The starting design was an antibody Fv that sat against a helical surface of a MarR family transcriptional regulator from Pseudomonadota.

Target sequence: MDQFQQNSAGYLANHMARLFAAGLARRIQPLGLAPAQFMVLLELWHDDGRTQADLTAALDVEQATMANTLKRMERDGLIRREPSEEDRRARLIHLTDRARALEARAKAAAEMQNAQALAGLEEAERTAFTGLMRRVIANMQRG

Starting design: VH: QITLKESGPTLVKPTQTLTLTCTFSGFNMITDPVFISWIRQPPGKALEWLALIFRFGETLNNPSLKSRLTVTKDTSKNQVVLTMTNMDPVDTATYYCARTTKELTFDYWGQGTLVTVSS VL: DIQMTQSPSSLSTSVGDRVTITCRASQGVEKYVAWYQQKPGKAPKLLIYEASSLQSGVASRFSGSGSGTDFTFTISSLQPEDVATYFCQQDLVTPWTFGQGTKLEIK

This is the structural model for those sequences.
């Protein structure tokens, strides 16, 4: 690996993101889930009954990408769309019983991926690592 | 050696809040891919799963008790705490904490503590 | 909630006999069933997970099989120390639920 690559936060972050995604994908594939679907499920397990716009904003993805992910999730029986009682023109995305049944196993798979990825790091190092990543994400979101 | 031990009051009056502490050793919730669950067993009856707590403090609670349960952790003390509000005589049971594996089974259990809810 | 129904509720048999206990889930749980042994006054002990996988340190006379809704737990040759209550648990869908138990005694 070139010294530029070894010292570039952007290069390292992109490489790490590919490895995290690949590891997660392998662990959740037996559950019938892809990483993009898991990220949407994390939002809905926390706060069900969201619009596509809410999810797009929460996950920092393009509207078209979110629309495609939600379409596949609906086809796979993970979500359903229902009219909002507050605004009949709005469609709320709700978890199905199948999606609720997946929460414990999917979260356990993600915990296993993170435990493997961070193996050998002490508790303080893990805290610093996630804290620094949150700070970098916040910086990038502002500008 | 992996151990878990439940501690707290053994007698609680109806409407009071129960607080139980699970103290564990031989594994680390921060570095090991394991979790802690609370399970109870009324005398002569089936076991009932109460809650699971993940590494970062997120919980899954049994829906039948959701509004009454709080589970928290103190990783510096290797402890997980169950708080259960508005106790009723039907909540009389032996309460266990158990290590929850990545396969979501309970491979190590505490000895249990009998909590009696009575006037 | 998924109900787990065990059969029989109690069983009395002789040392050396083959013991079979069944568990039926009210809906499909795939392979996600565990079996536990509980002796009087003690905490449960995990014997079998994922329907058929033997937990580390558990004697090979214990086995499990099944998928979907119908599961079987077997002791190939009953030993005196196997006197206990045995119960199944599904761990696919929260709340995770347990069977009512099968009390095993020796004649």

Residues are numbered sequentially along each chain, not by an antibody scheme. The light chain and CDR-H3 gathered around target A101, A104 and R105, with light D91 forming a salt bridge to R105. CDR-H2 covered the middle of the site, pairing heavy E58 with target K107 and heavy R55 with target E111, while CDR-H1 reached toward target E123 and R126.

Every structure and every effect on binding described here came from computational prediction, with nothing measured. Each step tried a swap on the current lead, meaning the best design up to that point.

## Step 1: Light L92I

Light L92, in CDR-L3, only grazed target A101 and R105. Swapping it for isoleucine left predicted affinity about the same. The new side chain did pack against A101, but that contact alone apparently added little, and the starting design remained the current lead.

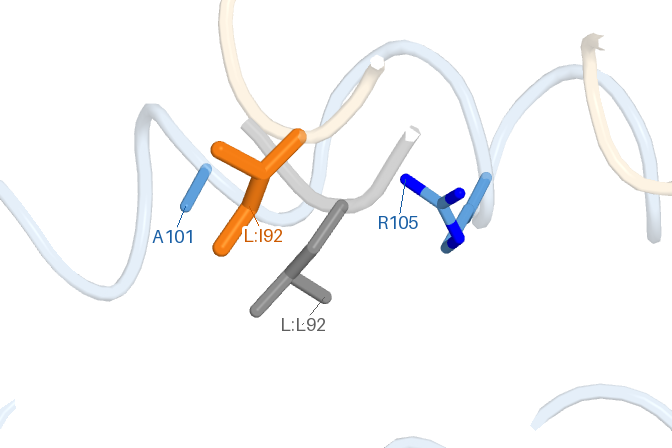
Light L92I beside target A101 and R105, with the old side chain in gray, the new one in orange and target residues in blue. Throughout, dashed lines are the polar contacts of just the one model drawn; only those that persist from model to model count as bonds in the text.

## Step 2: Heavy L104Y

Heavy L104, in CDR-H3, rested against target A104 and R105. Tyrosine here was computed to be unfavorable and was dropped. It kept those contacts, reached target A108 and hydrogen bonded to the backbone of A104. Elsewhere, heavy F56 and light L92 gained packing, but heavy F35 lost target A108 and E111, and heavy P33 lost target M112. The larger ring may have made its contacts at its neighbors' expense.

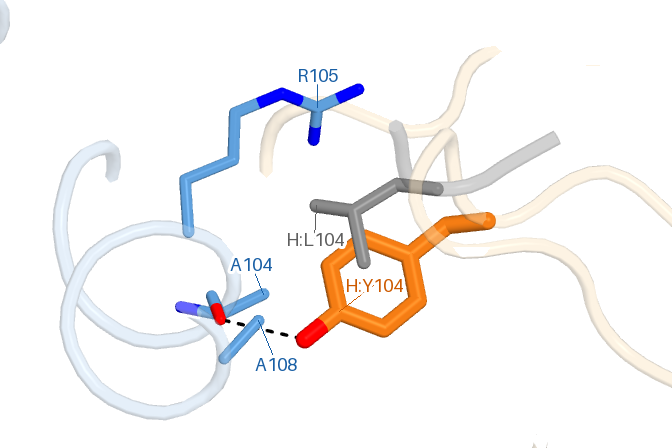
Heavy L104Y with target A104, R105 and A108.

## Step 3: Light W96F

Light W96, in CDR-L3, lay against target A104. The swap to phenylalanine was computed to be neutral, so tryptophan stayed. The smaller ring touched the same alanine, suggesting that either aromatic was large enough to cover its methyl group.

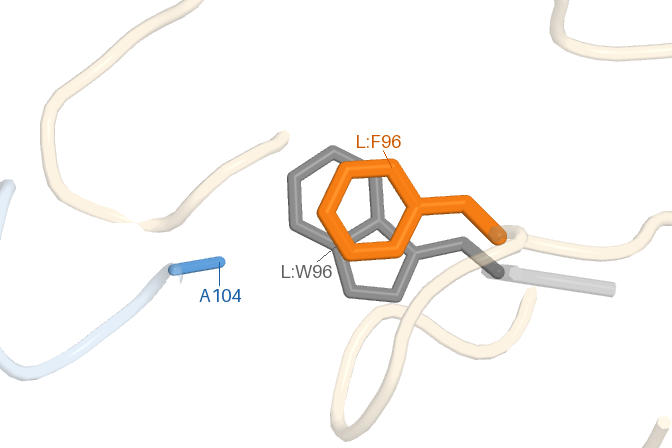
Light W96F next to target A104.

## Step 4: Light Y32W

In CDR-L1, light Y32 packed against target R105. Predicted affinity hardly moved with tryptophan in its place, and the swap was not kept. Tryptophan also lay against R105. Aromatic faces pair well with arginine, and tyrosine probably already supplied enough surface.

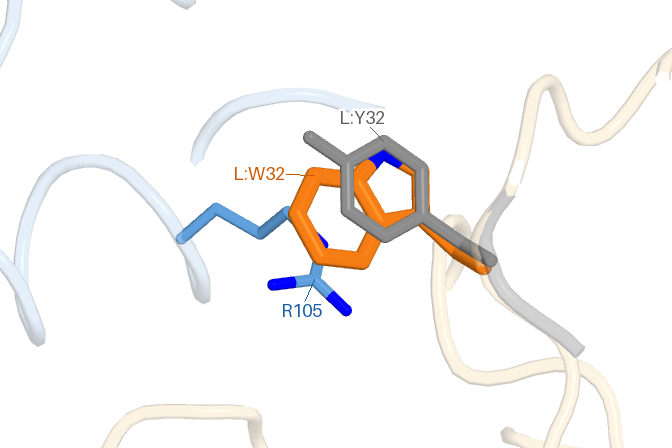
Light Y32W alongside target R105.

## Step 5: Heavy L60R

Heavy L60, in CDR-H2, touched target E103 and A104. When it became arginine, predicted affinity decreased, so leucine was retained. The arginine formed a salt bridge with target E103, and heavy P33 picked up target A115, but the leucine's packing was gone. Charged groups pay a price for leaving water, and this pair may not have earned enough to replace a nonpolar contact.

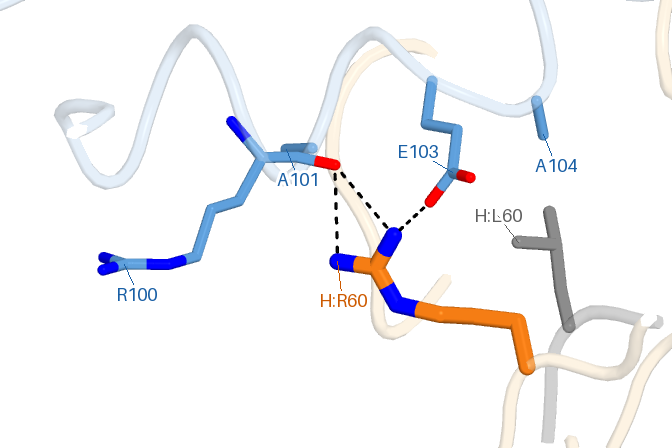
Heavy L60R with target R100, A101, E103 and A104.

## Step 6: Light L92Y

This step put tyrosine at light L92, which still only brushed target A101 and R105. The swap was computed to be favorable, and this design became the current lead. The tyrosine packed against A101, while over in CDR-H2, heavy F56 gained contact with target E111 and N114. Isoleucine had also reached A101 without benefit, so the gain may have come from how tyrosine seated the Fv as a whole.

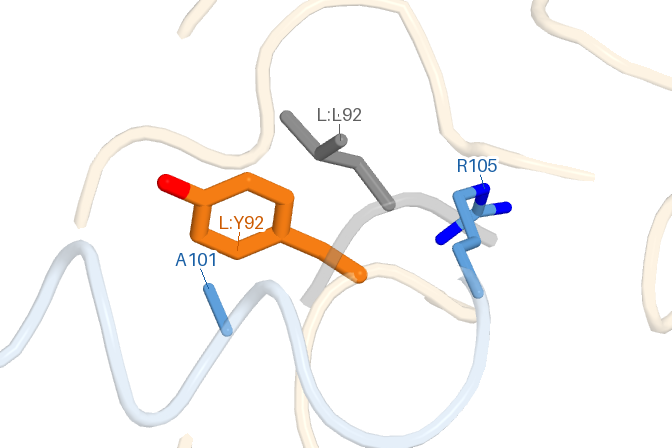
Light L92Y near target A101 and R105.

## Step 7: Heavy P33K

Heavy P33, in CDR-H1, sat against target M112. With lysine there, predicted affinity decreased sharply, and the swap was discarded. Lysine found no stable partner on the target. Heavy F35 also lost target A108 and M112, and heavy I30 lost target R126. A flexible, charged side chain was probably a poor neighbor for methionine, and removing proline may have loosened the loop.

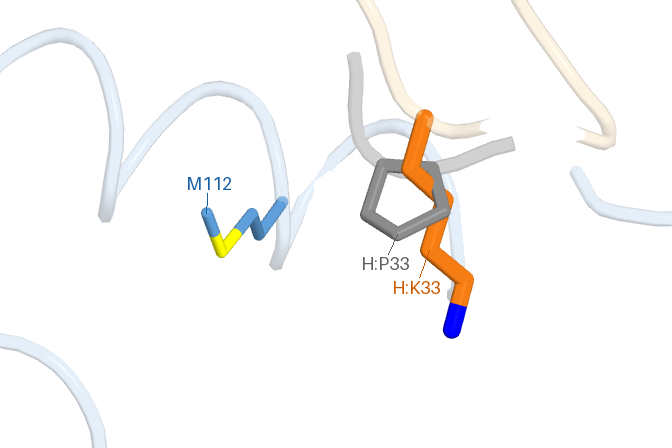
Heavy P33K beside target M112.

## Step 8: Heavy E58D

Heavy E58, in CDR-H2, both packed against target K107 and formed a salt bridge with it. Shortening it to aspartate left predicted affinity essentially unchanged, and glutamate stayed. The salt bridge survived without the packing. Heavy R55 and heavy E103 gained hydrogen bonds to target E111 and R105, respectively, while heavy F54 lost target A108. Either acid seemed able to serve the lysine.

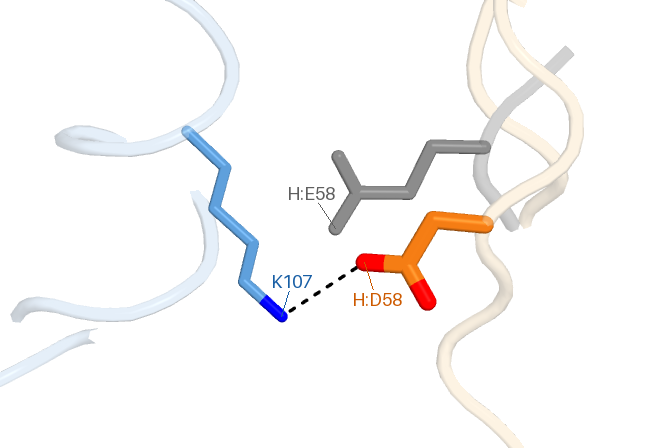
Heavy E58D with target K107.

## Step 9: Light Y92F

Light Y92 rested on target A101, and swapping it for phenylalanine removed only its hydroxyl. This was computed to be unfavorable, so the current lead kept tyrosine. The ring still touched A101, but heavy F56 lost target N114. The hydroxyl appeared to matter, although it had no identified hydrogen bond to the target and the local contacts did not explain why.

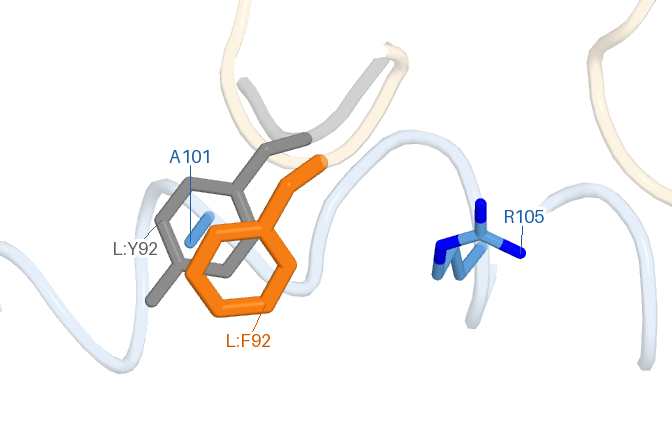
Light Y92F next to target A101 and R105.

## Step 10: Light Y92V

Next, valine replaced light Y92 and the ring it laid against target A101. A large decrease in predicted affinity followed, and tyrosine again stayed. Valine only skimmed target A101 and R105, heavy F56 lost target E111 and N114, and heavy I30 lost target R126. The short side chain likely lacked the reach to support the arrangement seen with tyrosine.

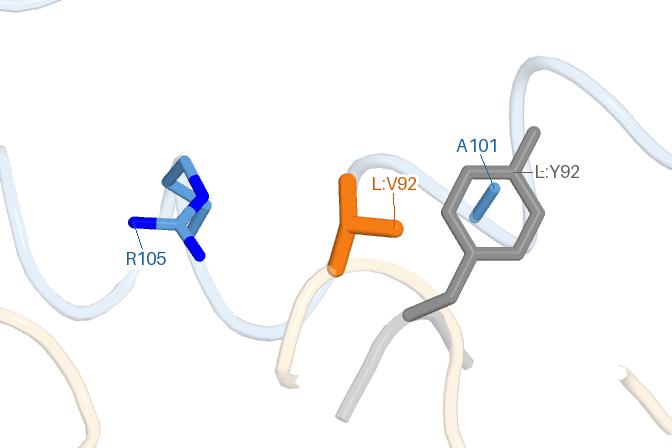
Light Y92V with target A101 and R105.

## Step 11: Heavy K102T

In the current lead, heavy K102 of CDR-H3 made only glancing contact with target M112. Threonine was computed to be unfavorable and was not carried forward. It packed against M112, but the binder shifted on the target. Heavy P33 and heavy E103 gained contacts, while heavy I30, F35 and F54 lost target R126, M112 and A108, respectively. The closer local fit apparently did not make up for those losses.

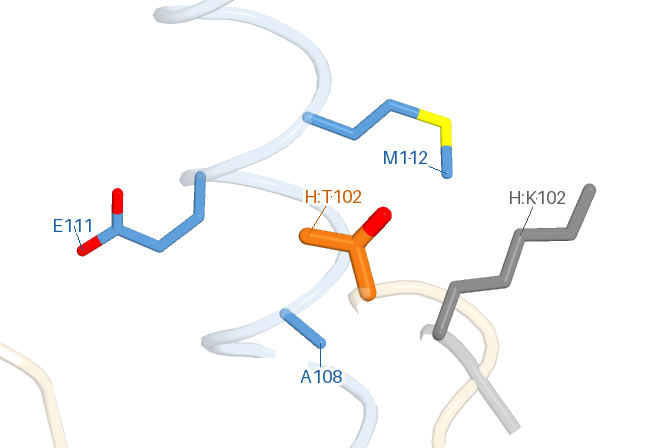
Heavy K102T near target A108, E111 and M112.

## Step 12: Heavy F54R

Heavy F54, in CDR-H2, spread across target K107, A108 and E111. Swapping it for arginine was computed to be strongly unfavorable, so phenylalanine remained. Arginine made a salt bridge with E111 but gave up the ring's packing, and the binder moved. Heavy F35 lost target E111 and M112, and heavy I30 lost target R126. As at heavy position 60, a charge pair seemed a poor trade for nonpolar contact.

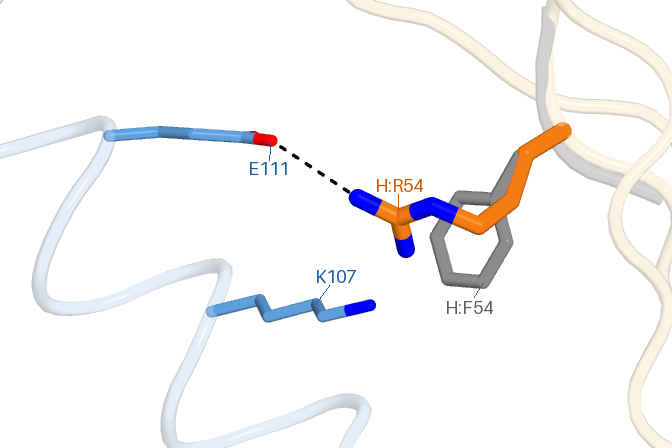
Heavy F54R with target K107 and E111, the old binder overlaid on the new pose.

## Step 13: Heavy I30Y

Heavy I30, in CDR-H1, leaned on target R126. Predicted affinity held about level when it became tyrosine, and the current lead stood. The tyrosine packed against target E123 and R126, with a backbone hydrogen bond to R126. Extra contact at this edge of the site appeared to be worth little.

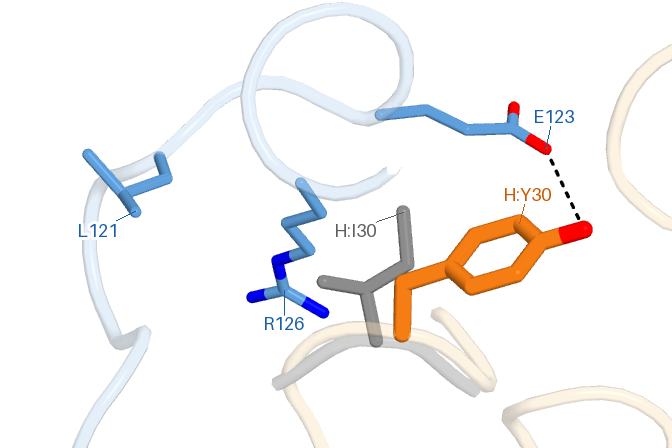
Heavy I30Y alongside target L121, E123 and R126.

## Step 14: Light Y32F

Light Y32, still against target R105, was changed to phenylalanine. The computed effect was neutral, and tyrosine was kept. Phenylalanine preserved the contact, as tryptophan had, which suggested that the aromatic face did the work and the hydroxyl was dispensable here.

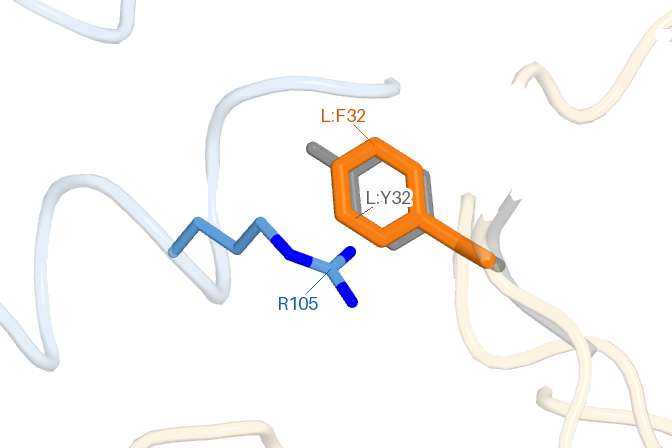
Light Y32F beside target R105.

## Step 15: Heavy L104Y

Heavy L104, packed against target A104 and R105, was again swapped for tyrosine, now with light Y92 present. Predicted affinity decreased steeply, and leucine stayed. Tyrosine kept both contacts and again hydrogen bonded to the A104 backbone, but heavy F35 lost target E111 and M112. F35 had lost packing in both backgrounds, supporting the idea that tyrosine's bulk disturbed the center of the interface.

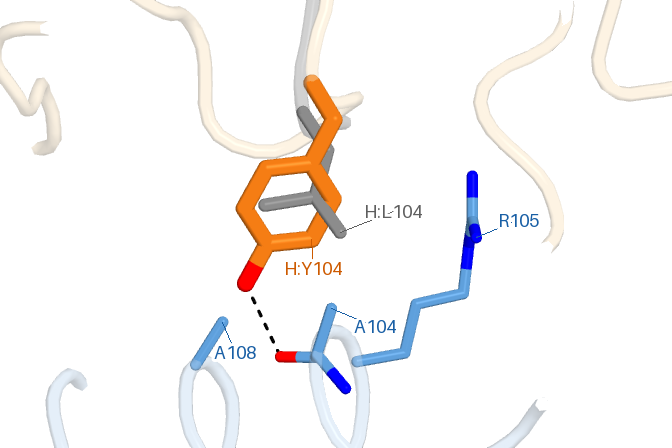
Heavy L104Y near target A104, R105 and A108.

## Step 16: Heavy R55F

Heavy R55, in CDR-H2, had begun with a salt bridge to target E111, but in the current lead it simply packed against target A115. With phenylalanine in its place, predicted affinity increased, and this design became the current lead. The ring packed against target E111, M112 and A115. Heavy F55 and F56 both made backbone hydrogen bonds to E111, heavy E103 made one to target R105, and heavy I30 moved from target R126 to A115. The largely nonpolar patch around M112 and A115 probably suited a ring better than a charge.

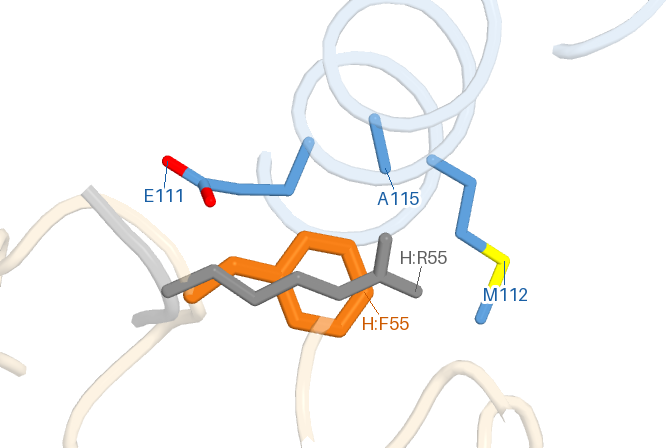
Heavy R55F with target E111, M112 and A115.

## Step 17: Light V93L

Light V93, in CDR-L3, touched target A101. Leucine made no appreciable difference to predicted affinity and was not adopted. It extended the contact to target R100, but heavy E58 came close to the like-charged target E103, and heavy K73 in the framework lost a salt bridge with target E123. These changes may have offset one another.

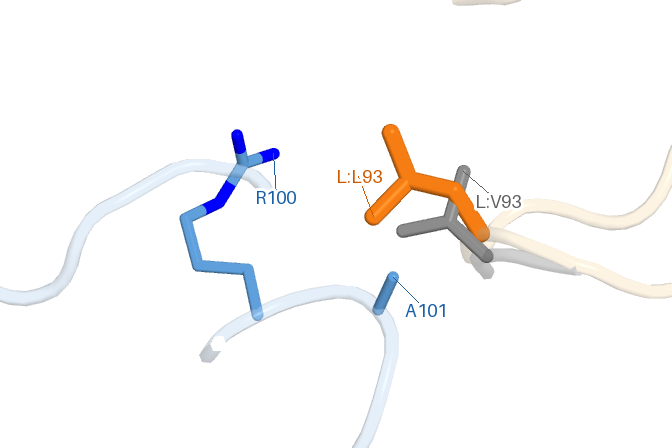
Light V93L next to target R100 and A101.

## The final design

The best design overall was the one from step 16, carrying light L92Y/heavy R55F. Its predicted affinity was far higher than that of the starting design, and its interface was modelled with confidence.

Final design: VH: QITLKESGPTLVKPTQTLTLTCTFSGFNMITDPVFISWIRQPPGKALEWLALIFFFGETLNNPSLKSRLTVTKDTSKNQVVLTMTNMDPVDTATYYCARTTKELTFDYWGQGTLVTVSS VL: DIQMTQSPSSLSTSVGDRVTITCRASQGVEKYVAWYQQKPGKAPKLLIYEASSLQSGVASRFSGSGSGTDFTFTISSLQPEDVATYFCQQDYVTPWTFGQGTKLEIK

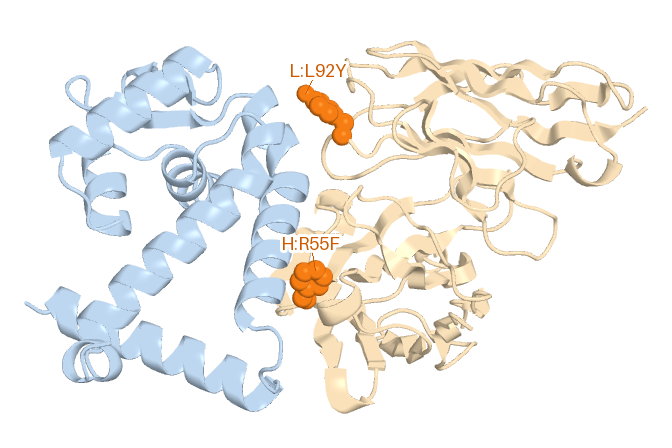
The whole final complex, with the target in pale blue, the binder in pale orange and the side chains that differ from the start as orange spheres.

## What this target wants from a binder

The predictions favored broad aromatic packing along the target's helical surface from K107 to L118. Heavy F35, F54, F55 and F56 carried this region, helped by backbone hydrogen bonds to target E111. Despite that nearby glutamate, phenylalanine was preferred to arginine at both heavy 54 and heavy 55.

Around target A101, A104 and R105, the predictions favored tyrosine at light 92 and leucine at heavy 60 and 104. Light 32 and 96 accepted the other aromatics tried. Acidic residues met the target's positive charges, with light D91, which was never varied, at R105 and either glutamate or aspartate at heavy 58 for K107. Larger side chains at heavy 30 and light 93 brought no predicted gain.

The swaps to avoid, by these predictions, were charged residues in place of the packing at heavy 33, 54 or 60, tyrosine at heavy 104, threonine at heavy 102, and phenylalanine or valine in place of light Y92. Several of these made a new local contact while heavy F35 lost packing, so the favored designs were those that added contact and kept the aromatic center seated.